Fitting a nanobody to a YgiT-type zinc finger protein

A protein surface that mixes strands, loops and a short stretch of helix poses several chemical demands at once. Its exposed backbone groups need hydrogen-bond partners, its nonpolar side chains favor burial, and its charged groups are costly to take out of water. The site considered here, on a bacterial YgiT-type zinc finger domain-containing protein, has all three features. The binder is a nanobody, a single antibody domain whose framework carries three variable loops, CDR1, CDR2 and CDR3.

Target sequence: MTCFICKGNLEQSTTTYMTDYNGCYIIIKNVPCTKCTQCGEEYLNGVTLEKIEKILGKFKSILTEIAIVDFDKAA

Starting nanobody: ELQLVESGGGLVQAGGSLTVSCAASGRSISIFAMAWSRQAPGKERELVAGIDTGGSTYYADTVKGRFTISRDNAKNTLYLQMNSLKPEDTAMYYCAAIVRDPLNPGRWVEYWGQGTQVTVSG

Residues are numbered sequentially along each chain, not by an antibody convention. All structures and effects on binding described here come from computation rather than experiment. Each design is made from, and compared with, the best sequence so far, called the template.

The first design carries Y111A, in CDR3, and computed binding goes down sharply. In the template, Tyr111 rests against Gly46 in the target's helix. Glycine has no side chain, so a ring can approach its backbone closely. Alanine offers only a methyl group, and the variant has no reliably predicted position on the target.

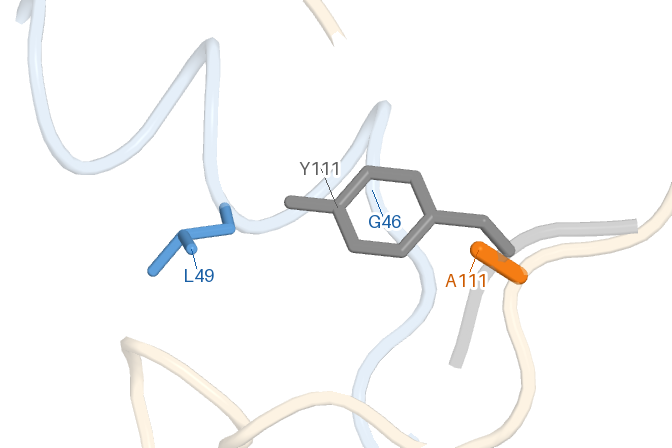
Y111A is laid onto the template's pose near target Gly46 and Leu49, with the old side chain gray, the new one orange and target residues blue. These views use one predicted model apiece and draw its polar contacts as dashes; only those that persist from model to model count as bonds in the text.

At the same position, Y111T is also predicted to diminish binding greatly. Threonine has a hydroxyl, as tyrosine does, but lacks the broad ring that covers target Gly46, and no dependable complex emerges. The two results suggest that a small side chain is insufficient here in this template.

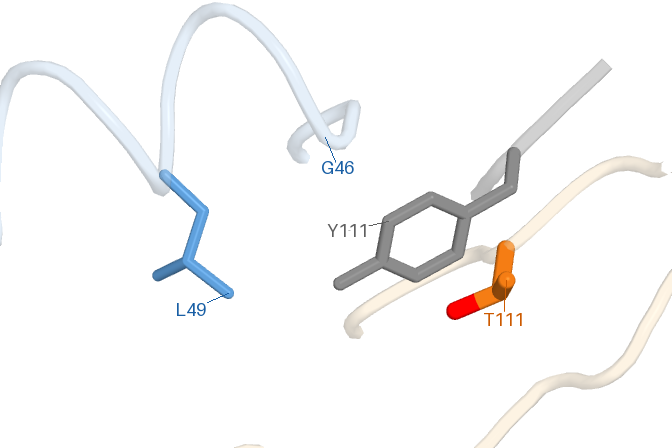
Y111T is shown beside target Gly46 and Leu49.

With W108H, in CDR3, the modelled interaction gets weaker. Trp108 lies against target Ile5, Glu41 and Tyr43 and hydrogen-bonds to Glu41, while its backbone pairs with that of target Glu42 and Leu44. The histidine variant cannot be placed with confidence. Its smaller, more polar ring probably covers this patch less well.

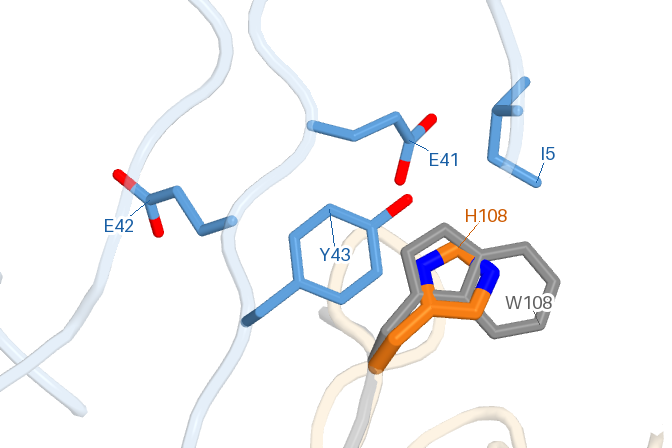
W108H appears among target Ile5, Glu41, Glu42 and Tyr43.

The CDR3 pair L103F/V109I is expected to reduce affinity. In the template, Leu103 makes a backbone hydrogen bond to target Thr19, and Val109 touches target Leu49. Both mutations add nonpolar bulk, but the resulting arrangement is uncertain, and the loss cannot be assigned to either one.

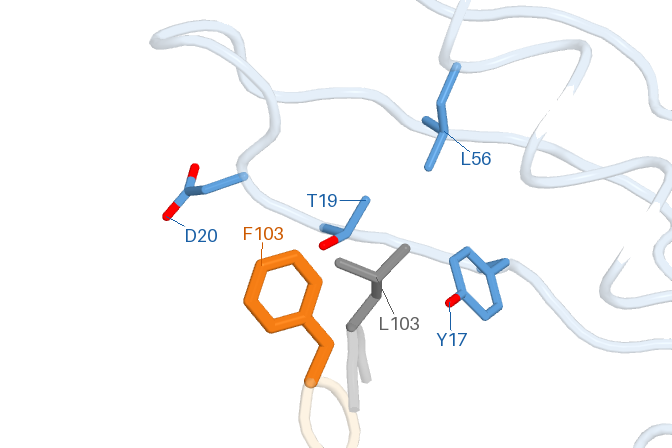
L103F is overlaid on the template's pose, with target Tyr17, Thr19, Asp20 and Leu56.

Next comes A33I, in CDR1, and computed binding goes up. Ala33 has no consistent contact with the target, whereas the longer isoleucine just reaches target Ile5. The nanobody's framework residue Leu47 also gains contact with target Phe4. The direct contact is slight, so the benefit may come partly from how the nanobody settles around these nonpolar residues. This design becomes the template.

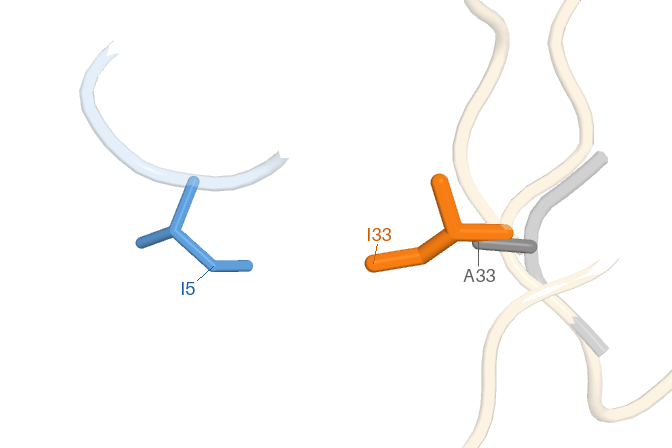
A33I is shown next to target Ile5.

Combining A96I/R100Y in CDR3 makes the modelled interaction much weaker. Ala96 sits against target Phe4 in the template, and Arg100 forms a salt bridge with target Glu41. Isoleucine may crowd the phenylalanine, and tyrosine cannot supply a positive charge. With no trustworthy structure for the variant, either change could be responsible.

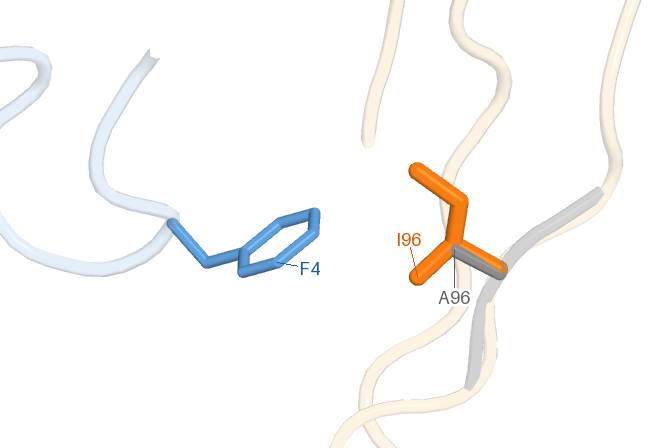
A96I is superimposed on the template's pose beside target Phe4.

The single mutation V109T is expected to reduce affinity substantially. Val109 contacts Leu49 of the target's helix, and the threonine variant has no well-defined placement. Because the two side chains are nearly the same shape, this comparison mainly tests polarity. Exchanging a methyl for a hydroxyl probably puts a group that needs a hydrogen bond against a surface unable to provide one.

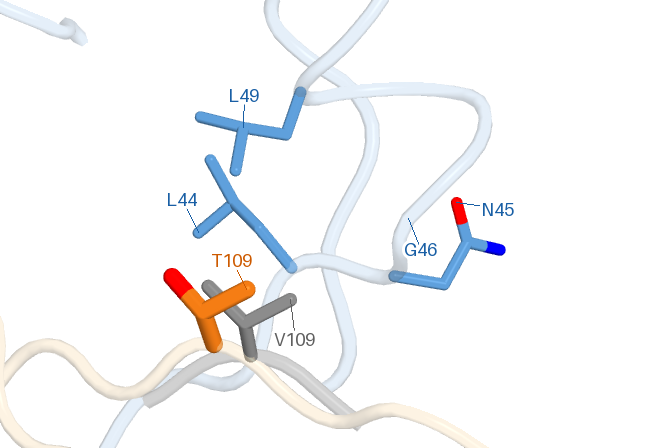
V109T appears with target Leu44, Asn45, Gly46 and Leu49.

For I98L/W108I, both in CDR3, computed binding falls steeply. The template's Ile98 touches target Phe4 and Tyr43, and Trp108 also leans on that tyrosine. Shifting the branch point of one side chain while removing the rings of the other may disrupt a shared cluster, although the new complex is too uncertain to show this.

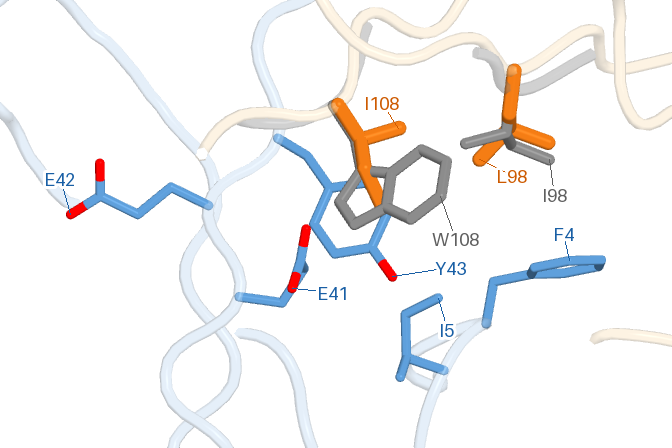
I98L/W108I is shown with target Phe4, Ile5, Glu41, Glu42 and Tyr43.

The design Y58L/E110D changes CDR2 and CDR3 and is predicted to diminish binding. Tyr58 lies against target Lys7, which leucine only grazes. Asp110 keeps the backbone hydrogen bonds that Glu110 makes with target Leu44 and Gly46, but loses the contact with target Asn45. Each shorter side chain thus gives up some packing, and either loss may matter.

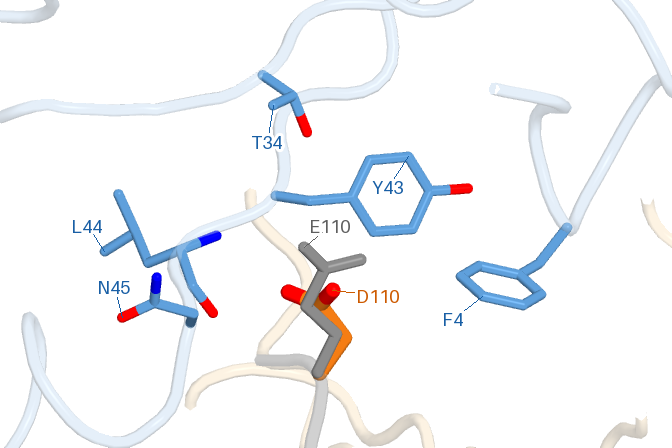
E110D appears near target Phe4, Thr34, Tyr43, Leu44 and Asn45.

With I98V/W108F, computed binding stays about the same. Valine still reaches target Phe4 and Tyr43. Phenylalanine retains tryptophan's contacts with target Ile5, Glu41 and Tyr43 and its backbone pairing, though not the hydrogen bond to Glu41. A nonpolar aromatic face therefore seems more important than that bond, unless the two mutations offset each other. Neither is carried forward from this design.

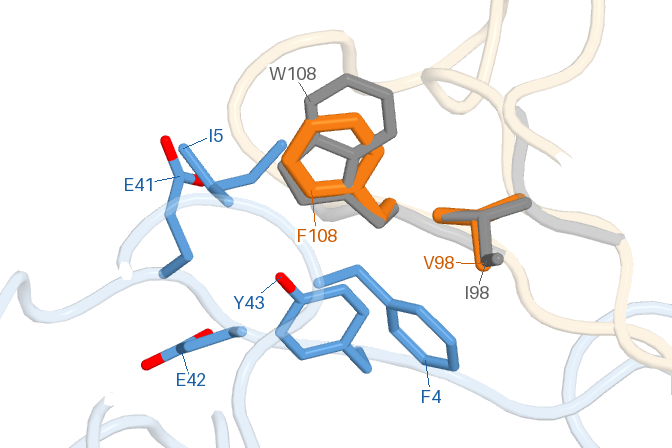
I98V/W108F is drawn among target Phe4, Ile5, Glu41, Glu42 and Tyr43.

Introducing I33V/D101G, in CDR1 and CDR3, weakens the modelled interaction severely. In the template, Ile33 only brushes target Ile5, whereas Asp101 both touches and hydrogen-bonds to target Tyr17. Glycine removes that side chain and makes the backbone more flexible, a plausible reason why no clear binding geometry is found. The accompanying valine may also contribute.

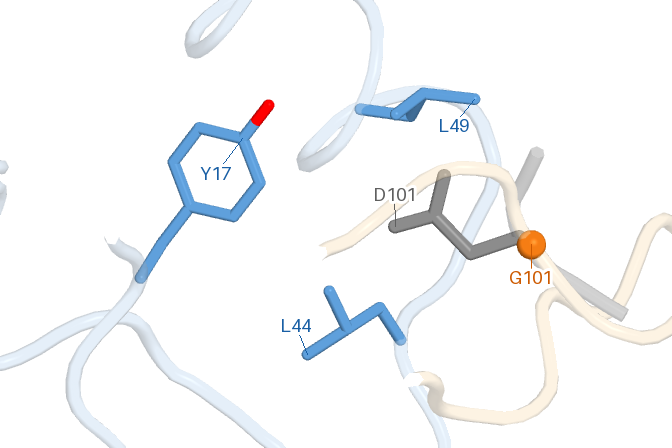
D101G is shown with target Tyr17, Leu44 and Leu49.

The combination I98V/R107I, in CDR3, is predicted to boost binding. Arg107 hydrogen-bonds to target Thr15 and the backbone of Thr16, forms a salt bridge with Glu42, and touches Leu44. Isoleucine gives up the polar interactions and nestles against target Tyr17 and Leu44. Val98 keeps the contacts of Ile98, while the nanobody's Tyr111 eases away from target Gly46.

Exposed polar interactions compete with water, so exchanging them for nonpolar burial can be favorable. That is a reasonable reading here, although R107I is not tested alone. Both mutations enter the template.

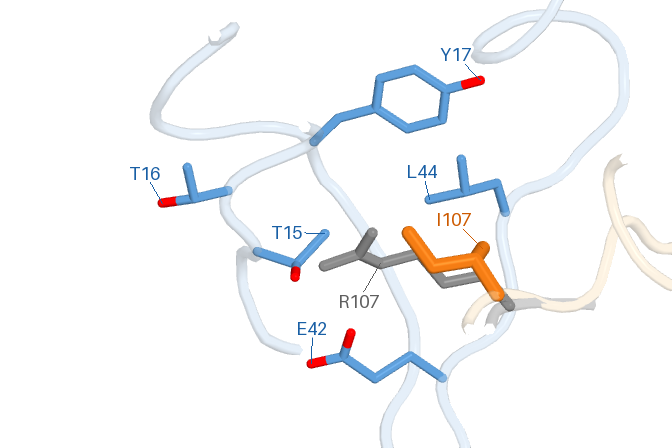
R107I appears among target Thr15, Thr16, Tyr17, Glu42 and Leu44.

On this background, Y111L leaves predicted affinity essentially unchanged. Tyr111 now only skims target Gly46 and Leu49, and leucine makes no persistent contact. Elsewhere, CDR3 contacts shift: Gly106 gains backbone pairing with target Glu42, for example, while Arg100 loses its salt bridge. Leucine may preserve useful nonpolar bulk that alanine and threonine lack, or this template may simply depend less on the position. Tyrosine is retained.

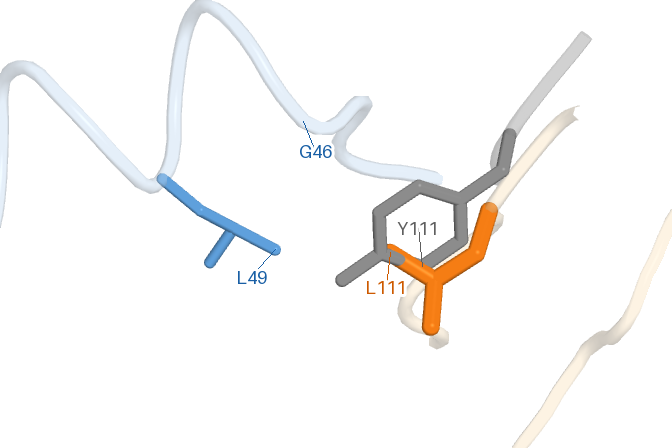
Y111L is drawn beside target Gly46 and Leu49.

When V98W is introduced, computed binding drops markedly. Tryptophan touches target Phe4 and Tyr43 just as valine does, but the surrounding contacts change. The nanobody's Ile33 and Trp108 now meet Phe4, while its Ala35 and Leu47 lose that contact, and Leu47 also leaves target Thr2. The large ring seems to disturb the fit of its neighbors.

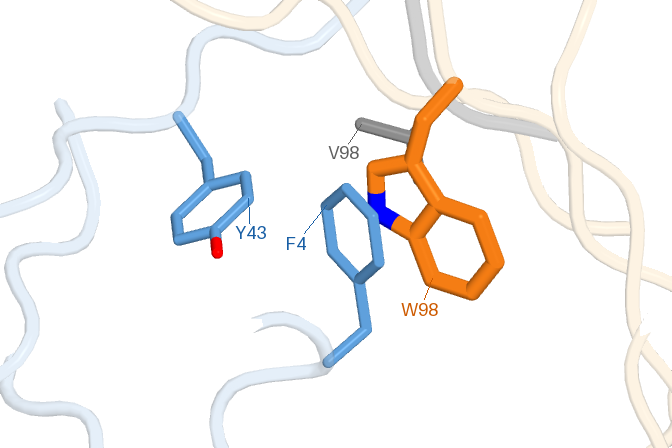
V98W is shown with target Phe4 and Tyr43.

The pair V98K/R100H is expected to reduce affinity greatly. Lysine brings a charge to the position where valine meets target Phe4 and Tyr43, and the mostly neutral histidine is a poor substitute for arginine in the salt bridge with target Glu41. Burying the lysine charge is a likely cost, but there is no reliable model of the complex to confirm it.

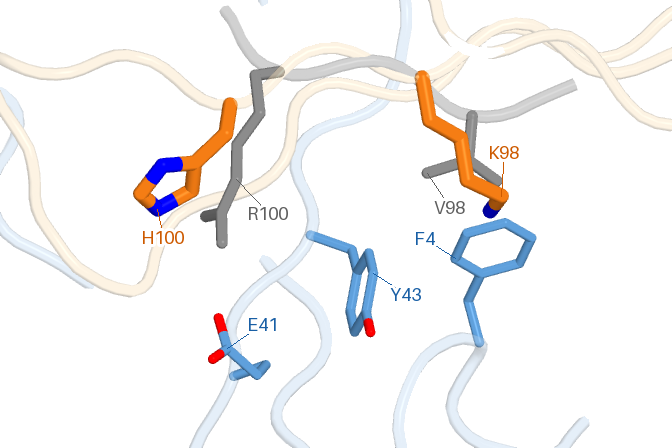
V98K/R100H appears with target Phe4, Glu41 and Tyr43.

In CDR2, Y58I makes the modelled interaction far weaker. Isoleucine still touches target Lys7, although the nanobody's Leu47 no longer does. Together with the earlier design containing Y58L, this suggests that a flat ring suits the long lysine side chain better than a branched one. The contacts alone do not explain the size of the loss.

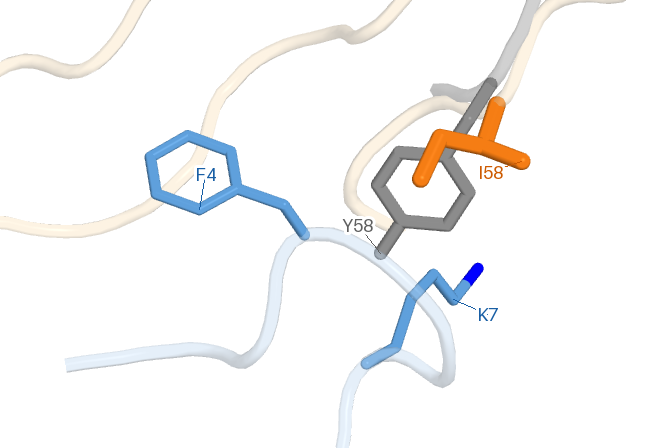
Y58I is drawn near target Phe4 and Lys7.

The design R100P/V109L, in CDR3, is expected to enhance affinity. Proline gives up the salt bridge to target Glu41 and has no lasting target contact, while Leu109 reaches target Leu44 as well as Leu49. Along the loop, Gly106 pairs with the backbone of target Glu42, Asn104 gains packing against target Met18, and Leu103 trades its hydrogen bond to target Thr19 for packing. Ile107 loses contact with target Tyr17, and Glu110 loses its backbone bond to target Gly46.

Proline may restrict the loop to a suitable shape, and leucine may fill the nonpolar patch more completely. Their contributions cannot be separated, and both are carried into the template.

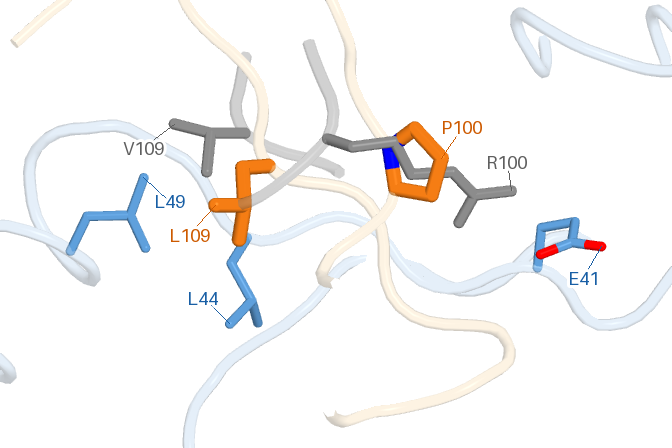
R100P/V109L is shown with target Glu41, Leu44 and Leu49.

With Y111F, the modelled interaction is about as strong as before. Both rings rest against target Leu49, which suggests that the tyrosine hydroxyl adds little. The template is unchanged.

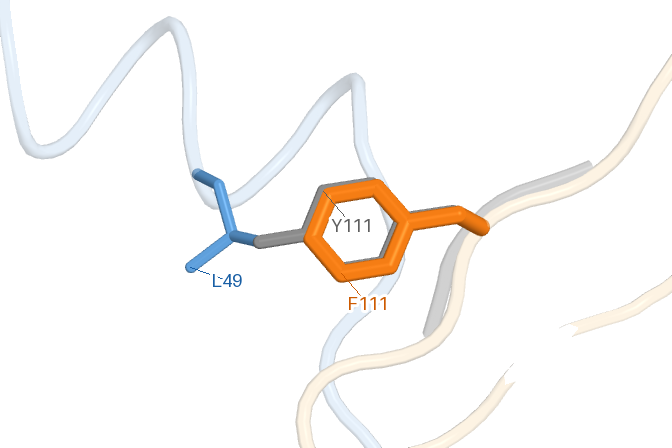
Y111F appears beside target Leu49.

The best design overall is therefore A33I/I98V/R100P/R107I/V109L. Its computed binding is far stronger than that of the starting nanobody, and its interface is predicted with confidence.

Final nanobody: ELQLVESGGGLVQAGGSLTVSCAASGRSISIFIMAWSRQAPGKERELVAGIDTGGSTYYADTVKGRFTISRDNAKNTLYLQMNSLKPEDTAMYYCAAVVPDPLNPGIWLEYWGQGTQVTVSG

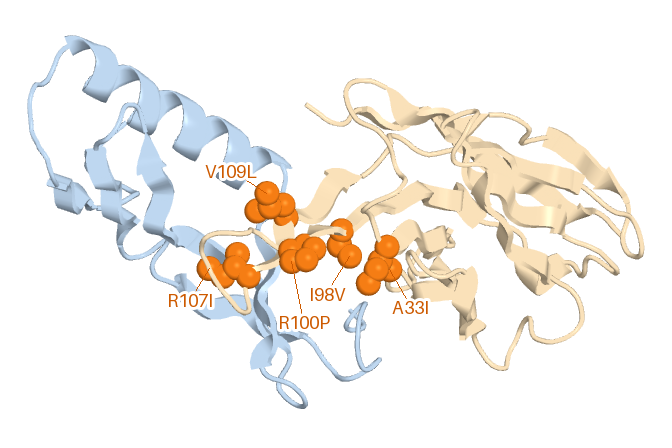
The whole final complex is shown with the target pale blue, the nanobody pale orange and the side chains that differ from the start as orange spheres.

For this target, the predictions favor a CDR3 that pairs with the strand backbone and covers the nonpolar groups around it. Nanobody Gly106, Trp108 and Glu110 supply the backbone hydrogen bonds to target Glu42 and Leu44. Position 108 suits a large, mostly nonpolar aromatic ring against target Ile5, Glu41 and Tyr43. On either side, the favored design has aliphatic residues, with Ile107 against target Thr15 and Leu44, and Leu109 against target Leu44 and Leu49.

Around target Phe4, the models favor compact nonpolar side chains at nanobody positions 35, 96 and 98, with isoleucine nearby at 33. They also favor keeping Tyr58 and Leu47 against target Lys7, Asp101 bonded to target Tyr17, and a sizable hydrophobic residue at 111. The salt bridges from positions 100 and 107 appear dispensable in the combinations tested. The changes the predictions argue against are great bulk or charge at 98, polarity at 109, histidine or an aliphatic residue at 108, loss of the ring at 58, and small side chains at 111.